**Biochemist:** The target is the mRNA interferase HigB: MKVHLIKKQSIEDYVVKNARARASFEIWLSILKRADWNEPSEIVSTFNKADIIGKGTNRVVFNIAGNNYRMICKYHFGATRVHLFIQWIGTHAEYTKLCNEGKQFDINNY

The starting design is an 80-residue minibinder: PPPVDFEMARLMFDDLRRGGEDDDFDDEEARRRRGGSLSPRARAIRAEIMRWLQVNLTAAIPTSPEARRLLRAYRAVASQ

Co-folded model of the target and the binder:
């Protein structure tokens, strides 16, 4: 199934304020456009540094530009599409702080 | 069957309220050529969202006031 991203504007809003991230997010978007996933494990097959975080939250954390940025998405494998909802974008350090507070499972900025 | 994921339901409902716009990564020119009307892809995505919301919220109605509230809001949007 192809991916329906909700929404690309969230990335644009972030990279306007964090210009160094733009090229890495463009690479991520180009790979996502070509992805064809039928189960959550294939997300990690496509993005081998991605981390499916547990507790039945249907959340995945992507590494962008190596260890510089993290993006939390919520996924749903629908009948014809994988729905991918951007929940949070930040630096690796900010993500570590979220995890120390246990917020990675339910934060929603977008 | 697993309980209804109300975070997912709200995310799906919010996407539906945007008008089911095509999340086309790289084709602004095609969007302009359509004059703002939904593409076949965008219509299919909207239909999938509507079906998901109806099935999952209806199943939760007997036990969840939140499902009843969301279903009322969904019906108002879907009738437009």
């Amino acid at each position: 199934m192809k991916v329906h991203l909700i929404k690309k504007q969230s990335i644009e809003d972030y990279v306007v304020k964090n210009a160094r991230a733009r090229a890495s997010f463009e690479i991520w978007l180009s790979i996502l456009k070509r992805a064809d996933w039928n189960e959550p494990s294939e997300i990690v097959s496509t993005f081998n540094k991605a981390d499916i975080i547990g507790k039945g939250t249907n959340r995945v954390v992507f590494n962008i530009a190596g260890n510089n940025y993290r993006m939390i998405c919520k996924y749903h494998f629908g009948a014809t599409r994988v729905h991918l909802f951007i929940q949070w974008i930040g630096t690796h350090a900010e993500y570590t702080k979220l995890c120390n507070e246990g917020k990675q499972f339910d934060i929603n900025n977008y | 069957p697993p309980p209804v994921d109300f975070e997912m339901a709200r995310l799906m409902f919010d996407d539906l309220r945007r008008g089911g716009e095509d999340d086309d990564f790289d084709d602004e020119e095609a969007r302009r050529r359509r004059g703002g009307s939904l593409s076949p892809r965008a219509r299919a995505i909207r239909a999938e969202i509507m079906r998901w919301l109806q099935v999952n919220l209806t199943a939760a109605i007997p036990t969840s006031p939140e499902a009843r509230r969301l279903l009322r809001a969904y019906r108002a949007v879907a009738s437009q």

Where do they meet?

**Structural biologist:** Binder helices 1 and 3 lie against target strands carrying His4, Lys74, His76 and Phe85, while a binder loop reaches the target's helical Leu29, Leu32 and Lys33. All structures and effects on binding here are computed, not measured.

**Biochemist:** Is the M8Q design predicted to bind less or more avidly than the start?

**Structural biologist:** Less avidly. Met8 in binder helix 1 rests against target Lys74, His76 and Phe85, and with glutamine no reliable pose emerges. A polar amide probably suits that partly aromatic surface poorly.

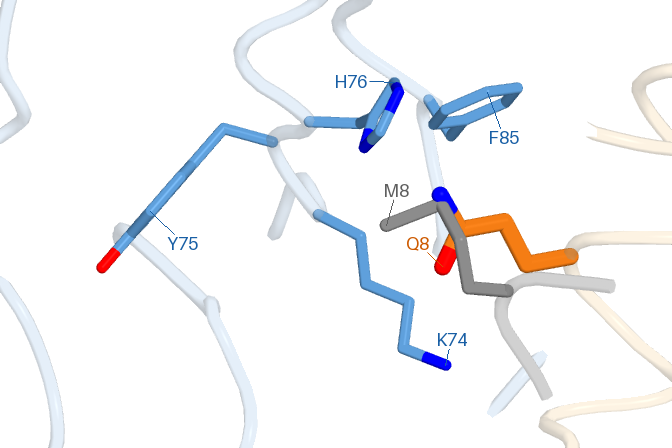
M8Q beside target Lys74, His76 and Phe85, with the old side chain gray, the new orange and target residues blue. Throughout, dashed lines are the polar contacts of just the one model drawn; only those that persist from model to model count as bonds in the text.

**Biochemist:** What would you expect from D24F?

**Structural biologist:** Stronger binding, probably. The binder's loop residue Asp24 has no steady contact, whereas phenylalanine touches target Leu5, Leu29, Leu32 and Lys33, and its backbone hydrogen-bonds to that lysine. Binder Phe25 gives up target Leu32. The leucines likely prefer a nonpolar neighbor to a carboxylate. This becomes the best design so far.

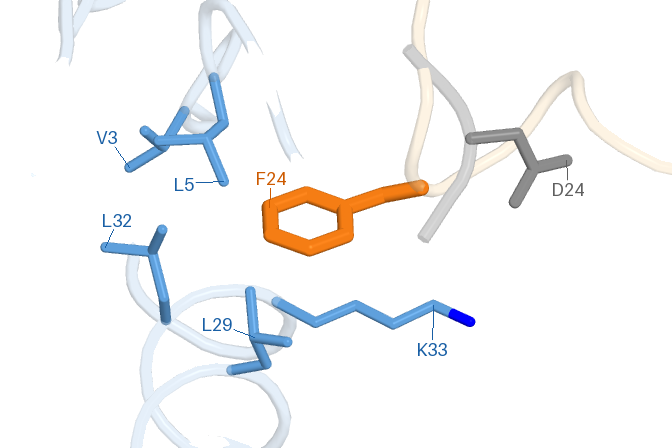
D24F near target Leu5, Leu29, Leu32 and Lys33.

**Biochemist:** Does W52H weaken or strengthen that design's association?

**Structural biologist:** It weakens it, in the prediction. Trp52 in binder helix 3 leans on target His76, which the smaller histidine only grazes. Binder Phe24 also loses its backbone hydrogen bond. Tryptophan stays.

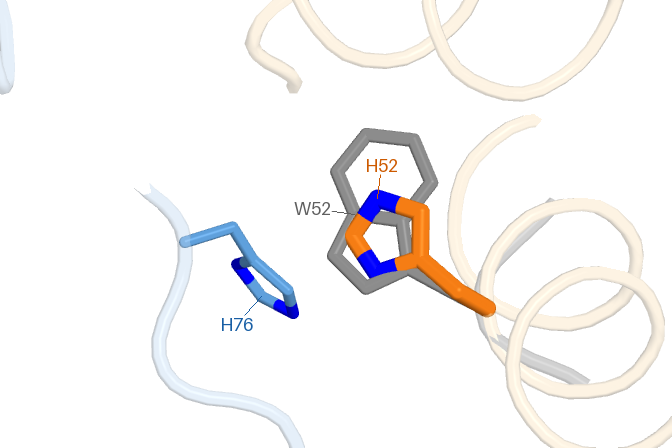
W52H beside target His76.

**Biochemist:** True or false: E7R with L11M makes a weaker binder.

**Structural biologist:** True, it is predicted to be far weaker. In binder helix 1, Glu7 forms salt bridges with target Arg59 and Lys74, and binder Leu11 contacts target Lys74, Phe85 and Gln87. The variant cannot be placed confidently. Charge repulsion is plausible, though either mutation could contribute.

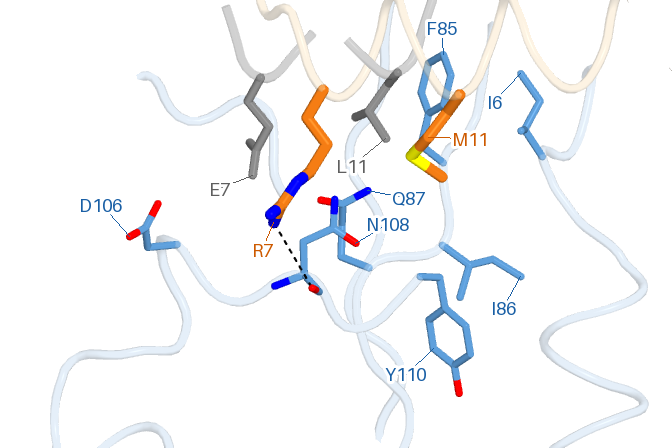
L11M and E7R with target Ile6, Phe85, Gln87 and Asn108.

**Biochemist:** Does binding rise after L11Q with R41E?

**Structural biologist:** No, predicted binding falls. Binder Gln11 still touches target Phe85 and hydrogen-bonds to target Gln87 and Asn108. In binder helix 3, Glu41 turns a like-charge encounter with target Arg81 into a salt bridge. However, binder Glu7 loses both its salt bridges, which may outweigh those gains.

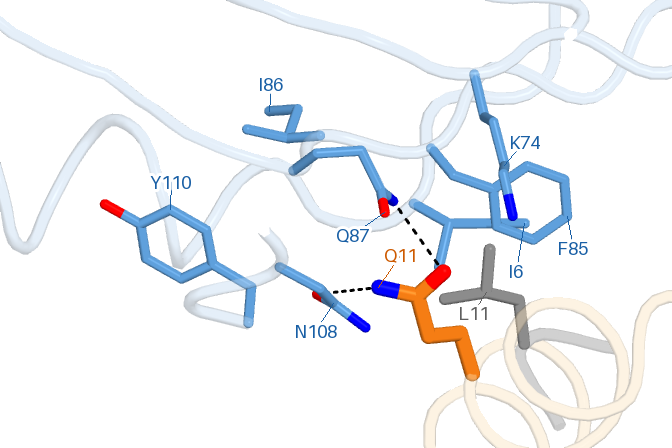
L11Q among target Lys74, Phe85, Gln87 and Asn108.

**Biochemist:** Would R18F with I45Q bind less or more avidly than the best design so far?

**Structural biologist:** Far less avidly, as modelled. Arg18 in binder helix 1 touches target Lys7, and Ile45 in binder helix 3 sits against target His4 and Arg81. Replacing both leaves no dependable pose, so I cannot apportion the loss.

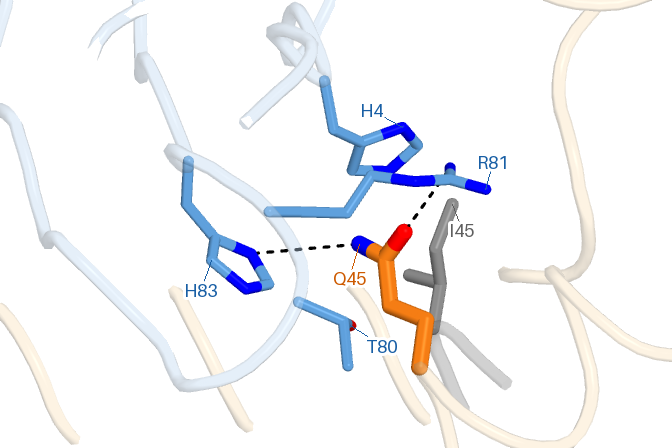
I45Q near target His4, Arg81 and His83.

**Biochemist:** What should I expect from D5H with R18K?

**Structural biologist:** Expect much weaker binding. Histidine removes the charge with which binder loop residue Asp5 pairs with target Lys74, while lysine shortens the side chain meeting target Lys7. Losing the salt bridge may matter, but the variant's placement is too uncertain to tell.

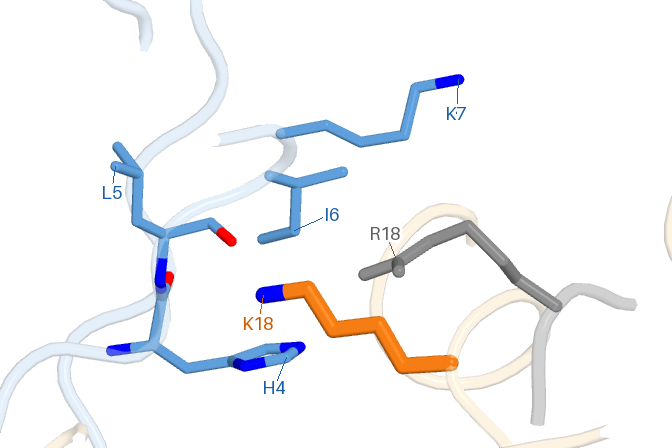
R18K laid onto the earlier design's pose, near target Ile6 and Lys7.

**Biochemist:** Do M12T and F24Y together weaken or strengthen the association?

**Structural biologist:** They greatly weaken the computed association. Met12 in binder helix 1 covers target His76, His83 and Phe85. Threonine is shorter and more polar, and tyrosine brings a hydroxyl toward the target's leucine patch. Either might disturb packing, and no convincing complex results.

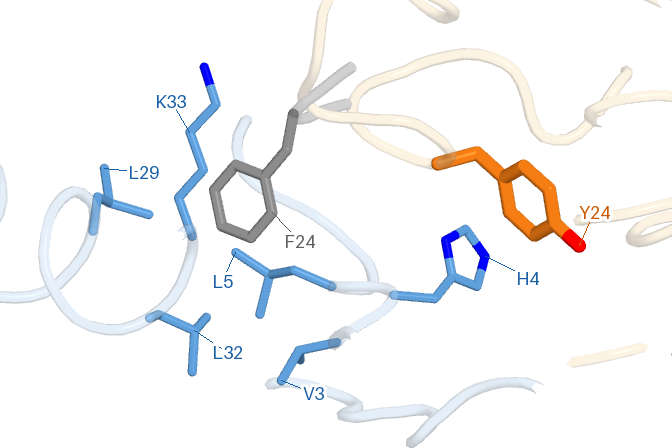
F24Y laid onto the earlier design's pose, near target Leu5, Leu29 and Leu32.

**Biochemist:** True or false: D15Y with I61A weakens binding.

**Structural biologist:** False, predicted binding strengthens. In binder helix 1, Tyr15 keeps aspartate's hydrogen bond to target His4 and contact with target Ile6, and adds packing against that histidine. Binder position 61, in helix 3, has no steady contact either way. Binder Asp23 gains a hydrogen bond to the target's Gln9 backbone, while binder Arg18 and Arg41 lose packing. The added ring may help, but neither mutation is isolated. Both carry forward.

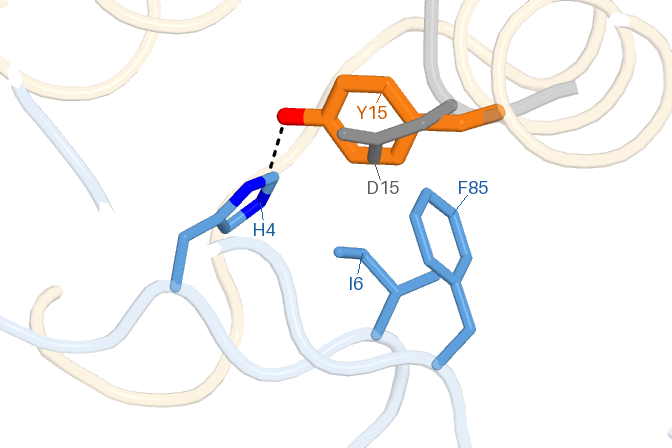
D15Y beside target His4, Ile6 and Phe85.

**Biochemist:** Does binding rise after D5E with E48D?

**Structural biologist:** No, it is predicted to fall sharply. Glu48 in binder helix 3 fits against the target's Gly78–Thr80 loop, hydrogen-bonding to its backbone and to target Thr80 and His83. Binder Asp5 pairs with target Lys74. Both mutations preserve charge, yet the pose becomes unreliable, suggesting that length matters at one or both positions.

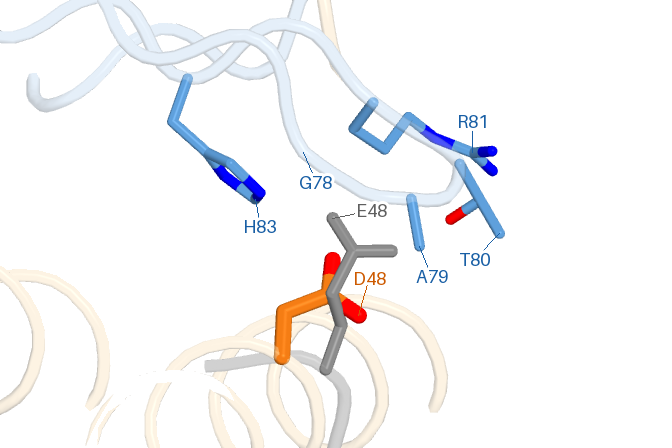
E48D laid onto the earlier design's pose, near target Ala79, Thr80 and His83.

**Biochemist:** Does the design with M12F and F24A bind less or more avidly?

**Structural biologist:** More avidly, by prediction. Binder Phe12 reaches target His76, His83 and Phe85, where methionine in the best design so far misses His83. Binder Ala24 leaves target Leu29, Leu32 and Lys33, but touches target Leu5 and Lys8 and forms a backbone-to-backbone hydrogen bond with that leucine. Binder Asp22 and Asp23 gain packing, suggesting the loop resettles, although binder Tyr15 loses its hydrogen bond. Both mutations are kept, with their separate effects unknown.

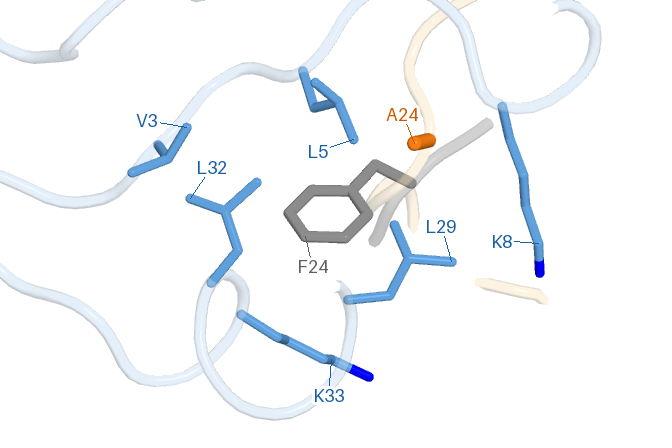
F24A near target Leu5, Lys8, Leu29 and Lys33.

**Biochemist:** What would you expect from M8I with F12S?

**Structural biologist:** Much weaker binding is expected. Binder Met8 and Phe12 together cover target Lys74, His76, His83 and Phe85. Branched isoleucine and small, polar serine probably cannot reproduce that surface, and the binder finds no well-defined position.

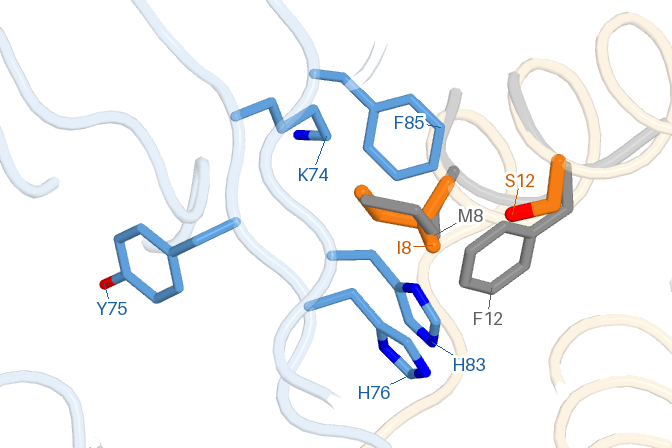
M8I and F12S with target Lys74, His76, His83 and Phe85.

**Biochemist:** Does R41E alone weaken or strengthen the association?

**Structural biologist:** It weakens the modelled association. Glutamate gains a salt bridge with target Arg81 but forfeits arginine's hydrogen bond to the target's Val3 backbone. Binder Asp22 and Phe25 each lose a contact too. Matching charges apparently does not repay those losses.

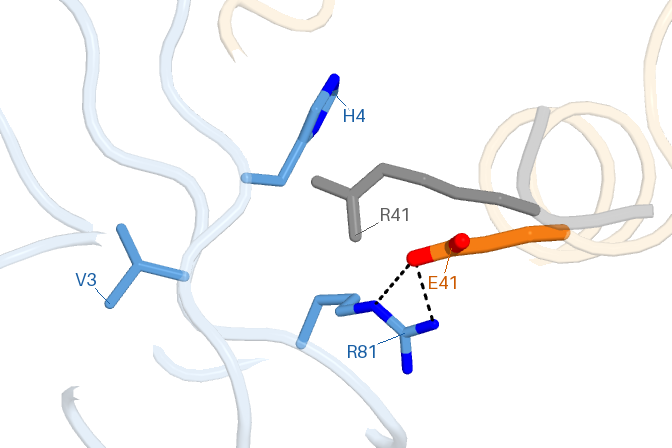
R41E beside target Val3, His4 and Arg81.

**Biochemist:** True or false: A24D with I45L makes a weaker binder.

**Structural biologist:** True, far weaker in the prediction. Binder Asp24 still touches target Lys8 but loses both packing and backbone bonding with target Leu5. Binder Leu45 retains isoleucine's partners, while binder Arg41 loses its backbone partner. A loosened loop could explain this, though the leucine may contribute.

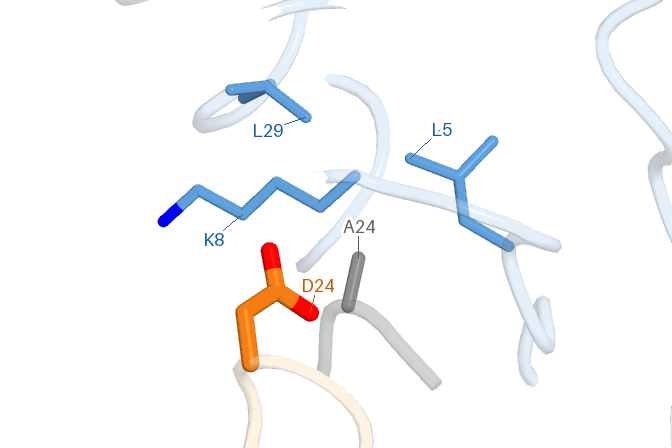
A24D near target Leu5, Lys8 and Leu29.

**Biochemist:** Does binding rise after F25Y with I45L?

**Structural biologist:** No, computed binding drops steeply. Binder Phe25 contacts target Leu5, Leu29 and Leu32, whereas tyrosine leaves all three and hydrogen-bonds to the target's Val3 backbone. Binder Asp22 and Ala24 also lose contacts. The hydroxyl may pull the loop away, but I45L, despite unchanged partners, again clouds the attribution.

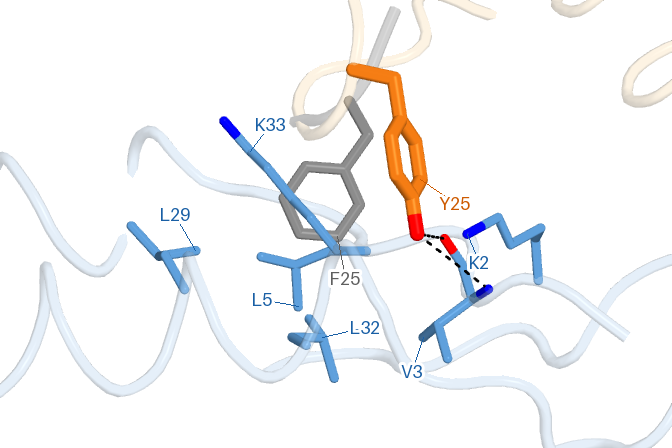
F25Y among target Val3, Leu5, Leu29 and Lys33.

**Biochemist:** Would W52Q bind less or more avidly?

**Structural biologist:** Far less avidly, the prediction says. Binder Trp52 both presses against and hydrogen-bonds to target His76, and glutamine yields no trustworthy pose. Together with the histidine result, this suggests that hydrogen-bonding ability cannot replace the broad indole ring.

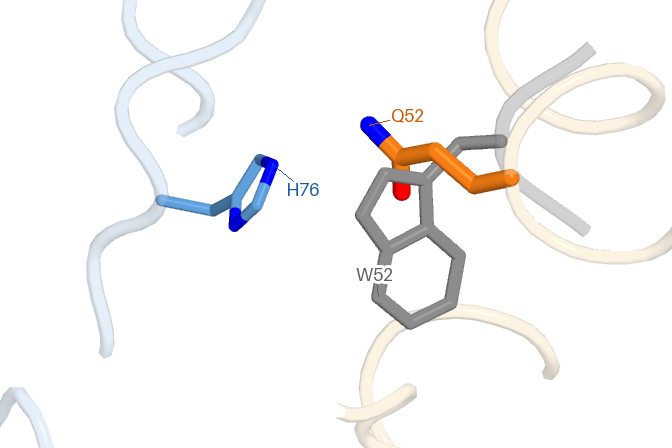
W52Q laid onto the earlier design's pose, beside target His76.

**Biochemist:** What should I expect from E7W with D22Q?

**Structural biologist:** Expect much weaker binding. Tryptophan cannot make binder Glu7's salt bridges to target Arg59 and Lys74, and glutamine replaces binder Asp22, which lies against target Ile6 and Lys7. Removing two negative charges near basic residues may be costly, but the resulting arrangement is uncertain.

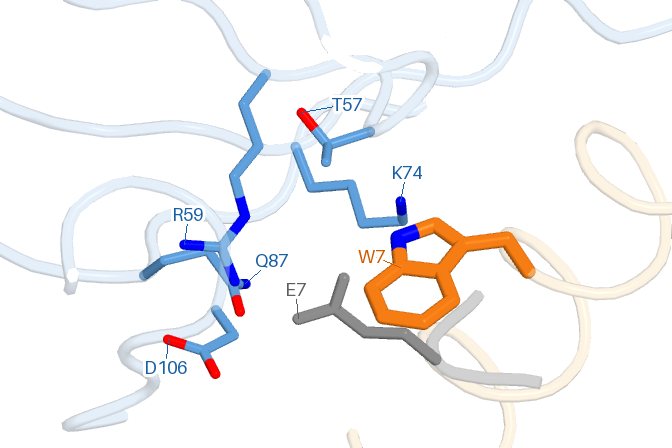
E7W laid onto the earlier design's pose, near target Arg59 and Lys74.

**Biochemist:** Do D22E and A24G weaken or strengthen the association?

**Structural biologist:** They are predicted to weaken it. Binder Glu22 no longer holds target Ile6 and Lys7, while binder Gly24 loses target Leu5 and only brushes target Lys8. A longer acid and a flexible glycine may together unsettle the loop.

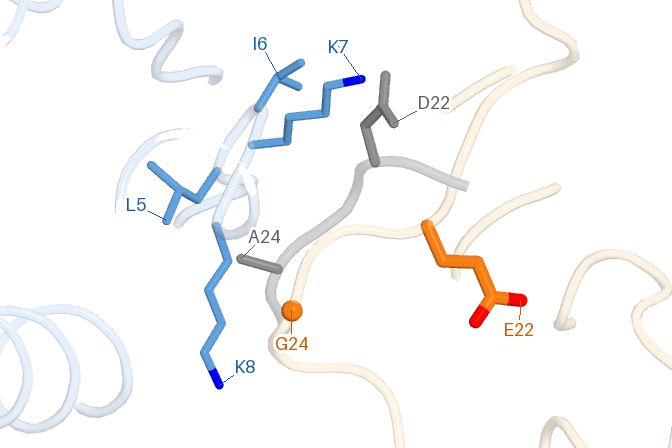
A24G and D22E with target Leu5, Ile6, Lys7 and Lys8.

**Biochemist:** Which design is best overall?

**Structural biologist:** The one carrying M12F, D15Y, D24A and I61A relative to the start. Its predicted binding is far better, and its interface is confidently modelled: PPPVDFEMARLFFDYLRRGGEDDAFDDEEARRRRGGSLSPRARAIRAEIMRWLQVNLTAAAPTSPEARRLLRAYRAVASQ

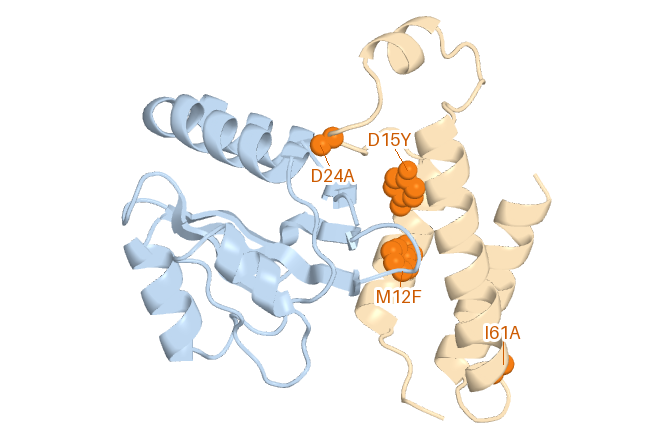
The final complex, with the target pale blue, the binder pale orange and side chains differing from the start as orange spheres.

**Biochemist:** So what does HigB want from a binder?

**Structural biologist:** The predictions favor a nonpolar center, with binder Met8, Leu11 and Phe12 around target Phe85, flanked by acidic binder Asp5 and Glu7 at target Lys74 and aromatic binder Tyr15 at target His4. In the binder's loop they favor Asp22, a small Ala24 against the target backbone, and Phe25 on the leucine patch. In binder helix 3, they favor Arg41 and Glu48 for hydrogen bonds to the target backbone, with Ile45 and Trp52 for packing.

Single mutations argue against glutamine at binder position 8, glutamate at 41 and smaller polar residues at 52. Paired mutations suggest, less certainly, avoiding the loss of interface acids, hydroxyls on the leucine patch, and the assumption that a conservative swap is harmless.